Biochemist: The target is a carrier domain-containing protein from an unclassified Micromonospora: MNTEKHEQLGDPVTTNEPVREPGTVVRDVVAAAWRDALRVERVGDDDNFFRLGGDSLTAARLAAALRTALDVRVPMSAVFEHPTVAELAAALRAEHGPALDETAEQYLTVLGYSDADTASILGRLE

The starting design is a 67-residue minibinder: SYSEKELLEEAEEFEEEEVMDEAEELSEEELEEEIEDAKELKDDYPDAYIELYRFFKIALKVKKAMQ

Modelled complex:
């Protein structure tokens, strides 16, 4: 009888699926806004906004897009002070707290509706 | 007081399409808000402040000339 081990279930550790962490939702919103502002298909969490071709105007547009997407104040200076996706997302979440995750989830759901509508249309062509 | 052509000549450091797009998409109040927000860059990012201030000021002038 193995009462000191908490692993009496088959292999729960070996089936760890990635779980979406709270901070990743805000990061995903920031990454989406970056992709749109920079007109690129992909951005890495540690890519530098200004090295990818961002300038002052695109930074202002990014800040404005995030104000709308996250429904919080995002000053232009935040983009200059936190020039990576990961840094900006962390700064925004730290300033506005975990409630920001809910707003970010709602925004991504809206984006997902656009993708889901496309998939639904393609499914009807069967 | 300036003609639309003279305003766009002052915007030579910016792409004319971007200035026109901003003037069409934002209200005068929104352009004024962007100008005020840019002032927060003055101490730490003065080159960005100057560029953004000029851009949104020109866009505001273009918007007023369009109306």
């Amino acid at each position: 009888m193995n009462t000191e081990k908490h692993e009496q279930l088959g292999d729960p550790v070996t089936t760890n699926e990635p779980v979406r962490e709270p901070g990743t939702v805000v990061r995903d919103v920031v990454a989406a806004a970056w992709r749109d502002a920079l007109r690129v298909e992909r951005v890495g969490d540690d890519d530098n906004f200004f090295r990818l071709g961002g300038d002052s105007l695109t930074a202002a547009r990014l800040a404005a897009a995030l104000r709308t997407a996250l429904d919080v104040r995002v000053p232009m200076s935040a983009v200059f002070e936190h020039p990576t996706v990961a840094e900006l997302a962390a700064a925004l979440r730290a300033e506005h707290g975990p409630a920001l995750d809910e707003t970010a989830e709602q925004y991504l759901t809206v984006l997902g509706y656009s993708d889901a509508d496309t998939a639904s249309i393609l499914g009807r062509l069967e | 007081s300036y003609s639309e052509k003279e305003l766009l000549e002052e915007a030579e450091e910016f792409e004319e399409e971007e200035v026109m797009d901003e003037a069409e998409e934002l209200s005068e109040e929104e352009l004024e808000e962007e100008i005020e927000d840019a002032k927060e860059l003055k101490d730490d990012y003065p080159d960005a402040y100057i560029e953004l201030y000029r851009f949104f000021k020109i866009a505001l002038k273009v918007k007023k000339a369009m109306q």

What is the site like?

Structural biologist: It is mostly helical. Target L57, A60, A64, P75, M76 and F80 offer nonpolar surface, with polar S56, T68 and S77, basic R61, R67 and R73, and acidic E81 nearby. The binder meets it mainly with helices 2, 3 and 4. All the structures and outcomes here are computed, and none has been confirmed by experiment.

Biochemist: Binder E40, in helix 3, forms a salt bridge with target R73, and F56, in helix 4, lies against target A60 and M76. Does E40S with F56Y hurt binding?

Structural biologist: No, the pair is predicted to help and becomes the current lead. S40 gives up the bridge and only grazes target S77, while Y56 keeps the ring's contacts. That bridge seems dispensable, but neither substitution can be credited alone.

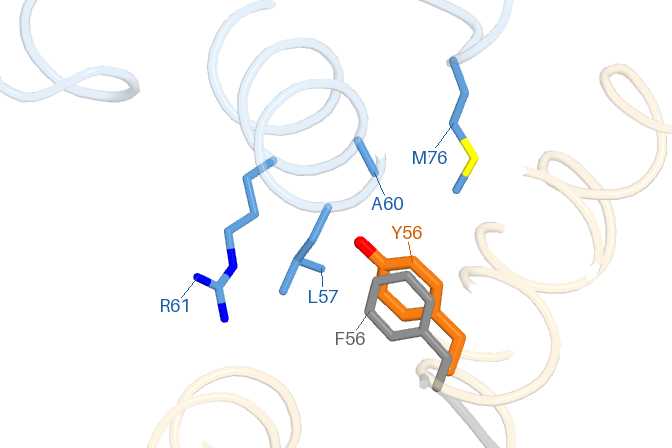
F56Y beside target L57, A60, R61 and M76, with the old side chain gray, the new one orange and target residues blue. These views use one predicted model apiece and draw its polar contacts as dashes; the text follows the consensus of the predictions, so the two can differ.

Biochemist: Binder L41, in helix 3, rests on target M76, S77 and F80. Does L41V reduce binding?

Structural biologist: Yes, it reduces predicted binding. V41 reaches the same residues, but binder L52 loses target A60 and Y56 loses M76. The shorter, beta-branched side chain may seat the neighbouring helix less well.

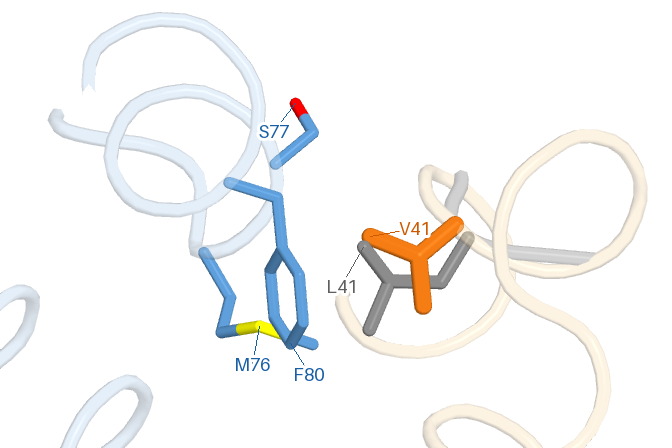
L41V with target M76, S77 and F80.

Biochemist: Binder L52, in helix 4, touches target S56, L57 and A60. What is your verdict on L52F?

Structural biologist: Very unfavourable; predicted binding drops sharply. No reliable bound arrangement emerges, so I can only infer that the rigid ring is too bulky for the space leucine fills.

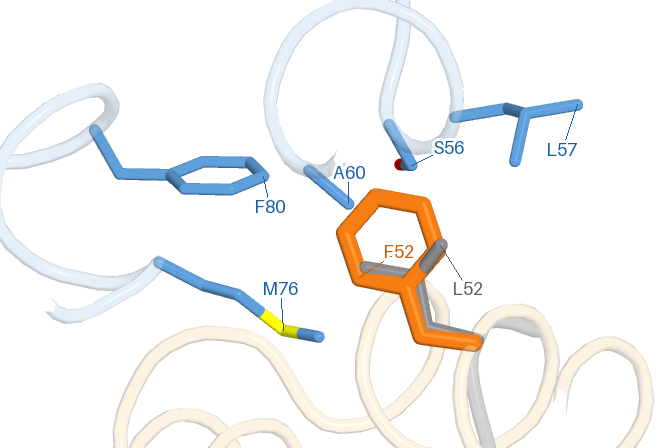
L52F laid onto the earlier design's pose, with target S56, L57, A60, M76 and F80.

Biochemist: Binder E22, in helix 2, pairs with target R61, and Y45, in a loop, leans on target F80. How does E22D with Y45Q change affinity?

Structural biologist: It probably raises it in the model, and both carry forward. The binder shifts. D22 only brushes target A60 and R67, while Q45 stays against F80 and hydrogen-bonds to its backbone. Binder L26 now meets target R67, E33 bridges to R73 and E34 reaches P75, while D37 leaves M76. The gain may belong to the whole rearrangement.

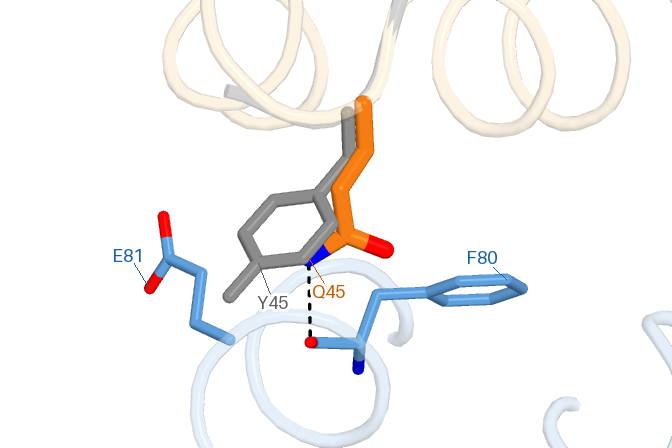
Y45Q with target F80 and E81, the old binder laid onto the new pose.

Biochemist: Binder E34, in helix 3, now bridges to target R67, touches P75 and hydrogen-bonds to the M76 backbone. Does E34H disrupt association?

Structural biologist: Yes, the modelled association is weakened. H34 simply lies against M76, and the binder moves. Its D37 and L41 pick up M76, but F14 and E18 lose target L57, and L26 loses R67. A mostly neutral histidine probably cannot replace the carboxylate that holds the arginine.

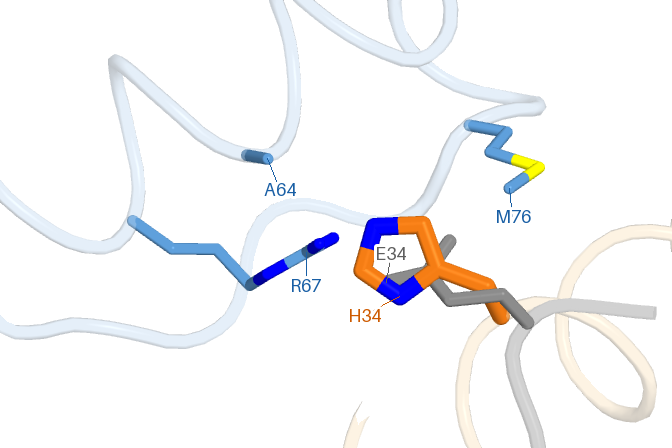
E34H with target A64, R67 and M76, the old binder laid onto the new pose.

Biochemist: Suppose E34H comes with Q45Y, restoring tyrosine where the binder's glutamine bonds to the target F80 backbone. Does that hurt binding?

Structural biologist: Yes, it is predicted to hurt. Y45 touches F80 without the hydrogen bond, H34 sits on target M76, and the binder again slips away from L57 and R67. E34H is unfavourable alone, so I can say only that tyrosine does not rescue it.

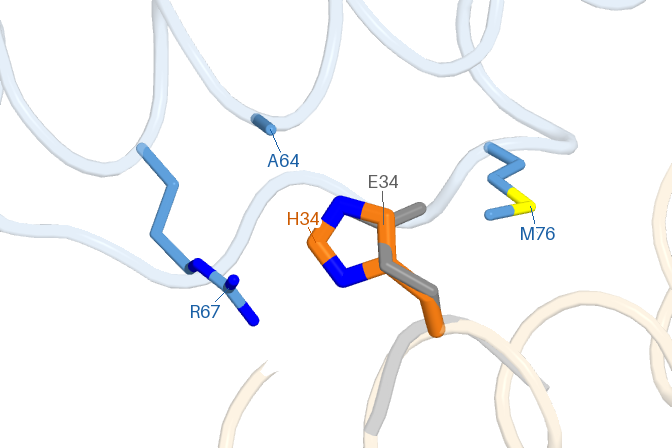
E34H in the variant with Q45Y, beside target A64, R67 and M76, the old binder laid onto the new pose.

Biochemist: In the current lead, binder L41 contacts target S77, F80 and E81. Does L41I reduce binding?

Structural biologist: Yes, computed binding falls. I41 keeps F80 and E81 but loses S77. Binder L26 also leaves target R67, though D22 gains a bridge to it. Isoleucine matches leucine in size but shares valine's beta branch, which suggests that shape matters here.

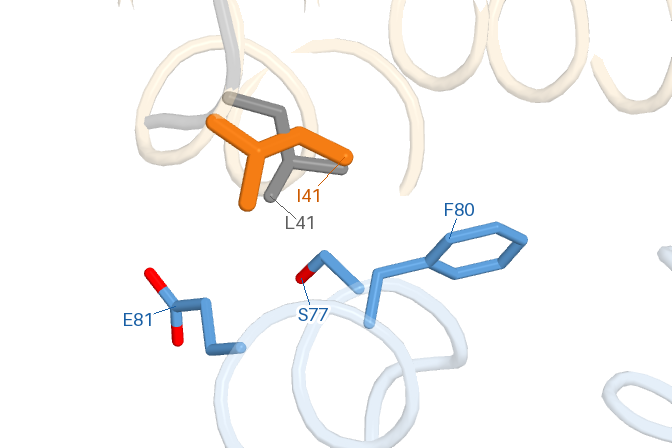
L41I with target S77, F80 and E81.

Biochemist: Binder E33 and D37, in helix 3, both bridge to target R73, and D37 also touches P75. What is your verdict on E33R with D37E?

Structural biologist: Strongly unfavourable; expected binding collapses, and the model cannot place the binder with confidence. R33 could repel R73, and the longer E37 could fit poorly beside P75, but the effects are not separated.

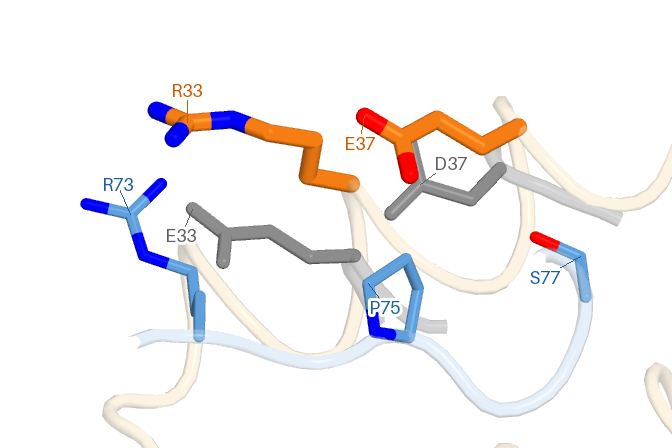
D37E and E33R with target R73, P75 and S77.

Biochemist: Binder F55, in helix 4, covers target L57, A60 and M76. How does F55Y change affinity?

Structural biologist: Predicted affinity rises, making this the current lead. Y55 covers the same patch. Binder D22 gains a bridge to target R67, and Q45 loses its packing against F80. The retained ring suits this nonpolar surface, but the contacts do not show what the hydroxyl adds.

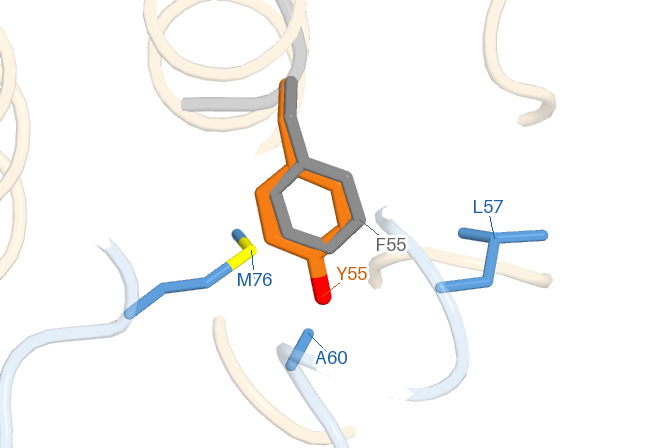
F55Y with target L57, A60 and M76.

Biochemist: Binder D21, in helix 2, has no lasting target contact, while E51, in helix 4, hydrogen-bonds to target S56. Does D21E with E51L disrupt association?

Structural biologist: Yes, severely in the prediction, leaving no dependable pose. Leucine's side chain cannot accept the serine's hydrogen bond, so I suspect E51L, although D21E could contribute.

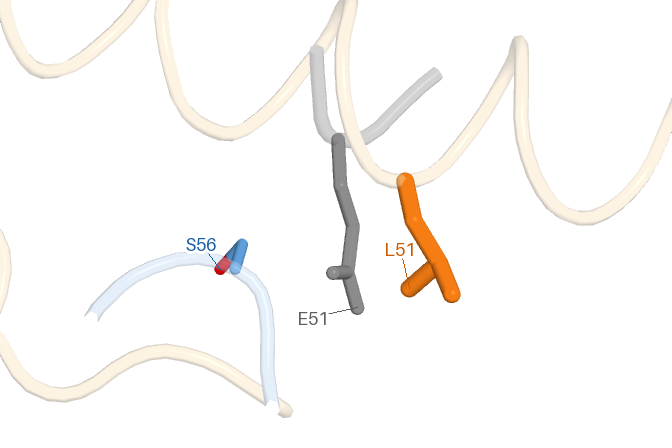
E51L with target S56.

Biochemist: Binder L52 now sits against target M76, S77 and F80. Does L52F hurt binding in this setting?

Structural biologist: Yes, it is predicted to hurt badly, again with no convincing placement. Getting this result in both settings supports the idea that the position has little room for a ring.

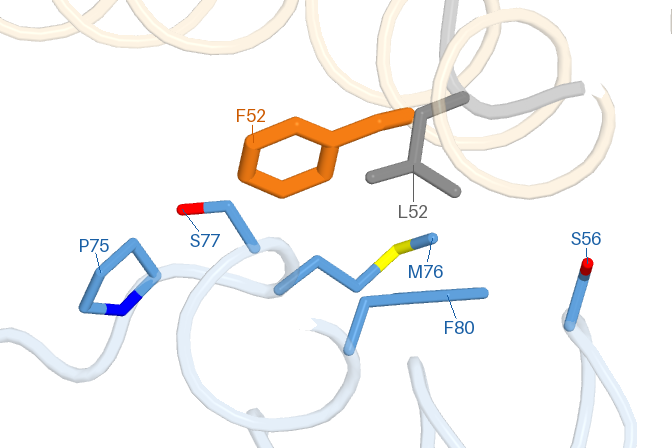
L52F with target S56, P75, M76, S77 and F80.

Biochemist: Binder L26, in the loop after helix 2, lies against target R67. Does L26Q reduce binding?

Structural biologist: No, it increases predicted binding and joins the current lead. Q26 lies against R67 too, so the contacts do not explain the gain. An amide may be more comfortable than leucine beside a charged group.

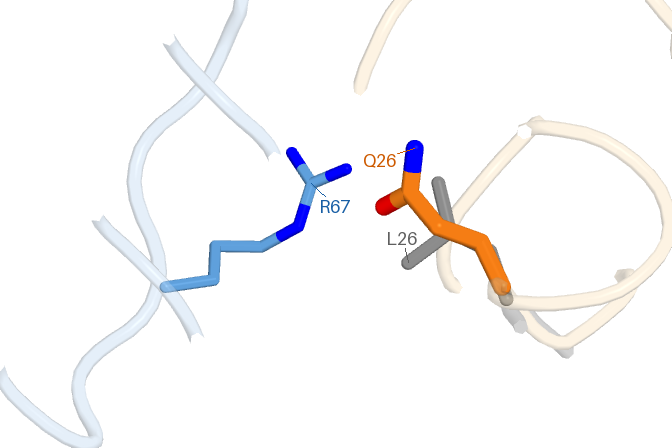
L26Q with target R67.

Biochemist: In binder helix 4, A48 touches target F80 and E51 bonds to target S56. What is your verdict on A48M with E51N?

Structural biologist: Highly unfavourable; modelled binding plunges and the docking becomes uncertain. Methionine may crowd F80, and asparagine may be too short to reach S56. Both variants that replace E51 fare badly, but each carries another substitution.

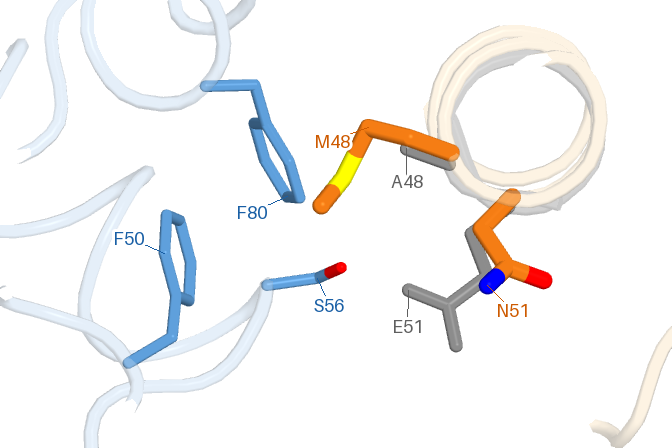
A48M and E51N laid onto the earlier design's pose, with target F50, S56 and F80.

Biochemist: Binder D22 bridges to target R67. How does D22Y change affinity?

Structural biologist: It probably lowers it a great deal, by the prediction. Y22 settles against target R61 and A64, and the binder shifts. Its Q26 hydrogen-bonds to R67, and D37 to the M76 and S77 backbone, but F14 loses target S56, E18 loses L57 and E25 loses its R67 bridge. Trading a small acid for a large ring seems to pull helix 2 out of place.

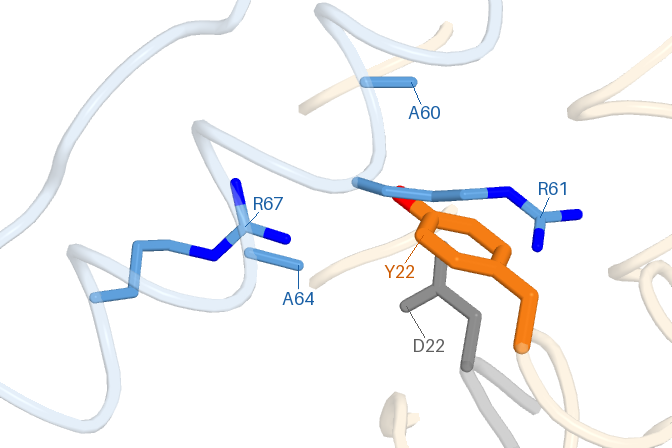
D22Y with target A60, R61, A64 and R67, the old binder laid onto the new pose.

Biochemist: Binder Y55 spans target L57, A60 and M76, and Y56 touches M76. Does Y55Q with Y56F disrupt association?

Structural biologist: Yes, the predicted disruption is severe, with no trustworthy complex. Losing the ring at 55 is the likelier cause, since the starting design docks with F56, but neither substitution is isolated.

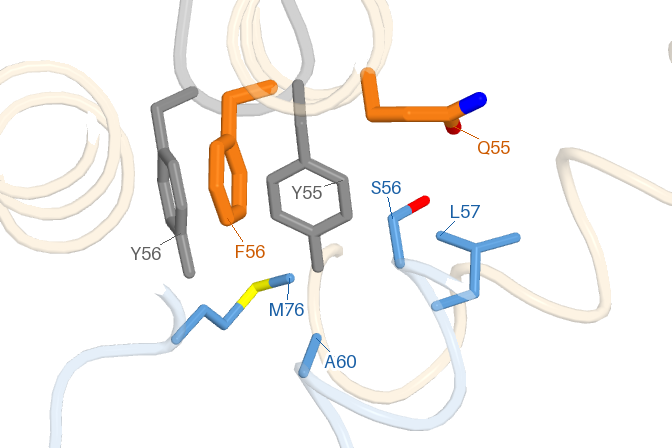
Y55Q and Y56F with target S56, L57, A60 and M76.

Biochemist: Binder E33 bridges to target R73. Does E33D hurt binding?

Structural biologist: No, predicted binding is essentially unchanged, and the current lead keeps E33. The shorter D33 hardly reaches R73, while binder L41 gains target E81. This bridge may matter little, perhaps because D37 also engages that arginine.

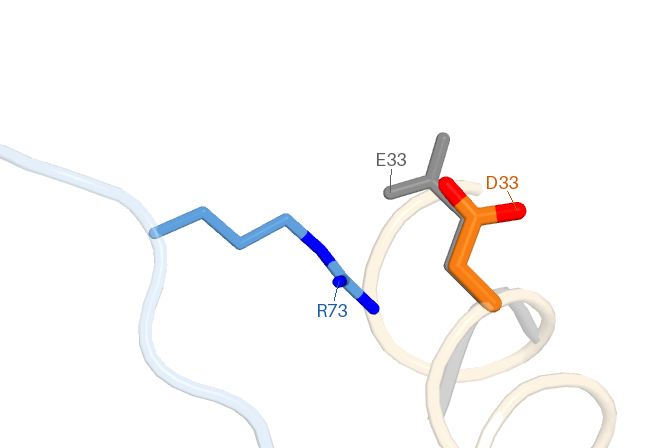
E33D with target R73.

Biochemist: Binder E25, in helix 2, bridges to target R67, and A38, in helix 3, just skims target S77. Does E25D with A38I reduce binding?

Structural biologist: Yes, predicted binding drops steeply. D25 scarcely reaches R67, and I38 presses on target M76. Binder D37 gains hydrogen bonds to M76 and S77, but F14 loses target S56, E18 loses L57 and E34 loses P75. The shorter acid, the added bulk or both could be responsible.

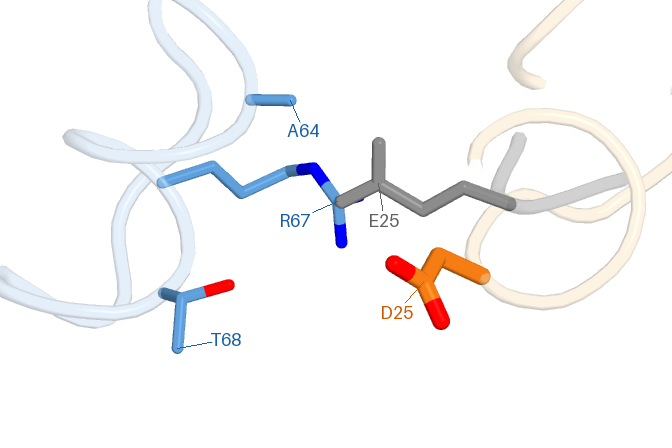
E25D with target A64, R67 and T68.

Biochemist: Which design comes out best overall?

Structural biologist: The one carrying E22D, L26Q, E40S, Y45Q, F55Y and F56Y. It has a confidently modelled interface and is predicted to bind far better than the start: SYSEKELLEEAEEFEEEEVMDDAEEQSEEELEEEIEDAKSLKDDQPDAYIELYRYYKIALKVKKAMQ

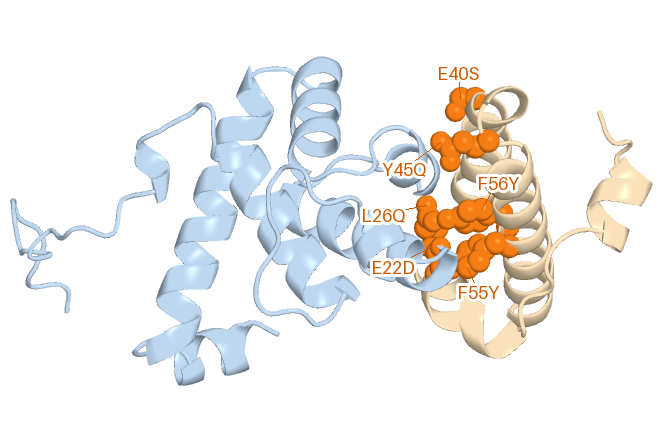
The whole final complex, with the target pale blue, the binder pale orange and side chains that differ from the start as orange spheres.

Biochemist: So what does this target want from a binder?

Structural biologist: The predictions favour a closely fitted nonpolar centre. That means leucine at binder 41 and 52 against target S77 and F80, and tyrosine at 55 over L57, A60 and M76. Binder Y56 adds to the cover on M76, while F14 and E18 meet L57.

Around that centre, they favour acids facing the target's arginines: binder D22, E25 and E34 at R67, with Q26 alongside, and D37 with either acid at 33 near R73. Binder S40, Q45 and E51 supply hydrogen bonds to target E81, the F80 backbone and S56, respectively.

They argue against beta branching at binder 41, phenylalanine at 52, tyrosine at 22 and histidine at 34. More tentatively, because these substitutions come in pairs, they favour keeping 38 and 48 small, keeping E25, D37, E51 and the ring at 55, and avoiding a positive charge at 33.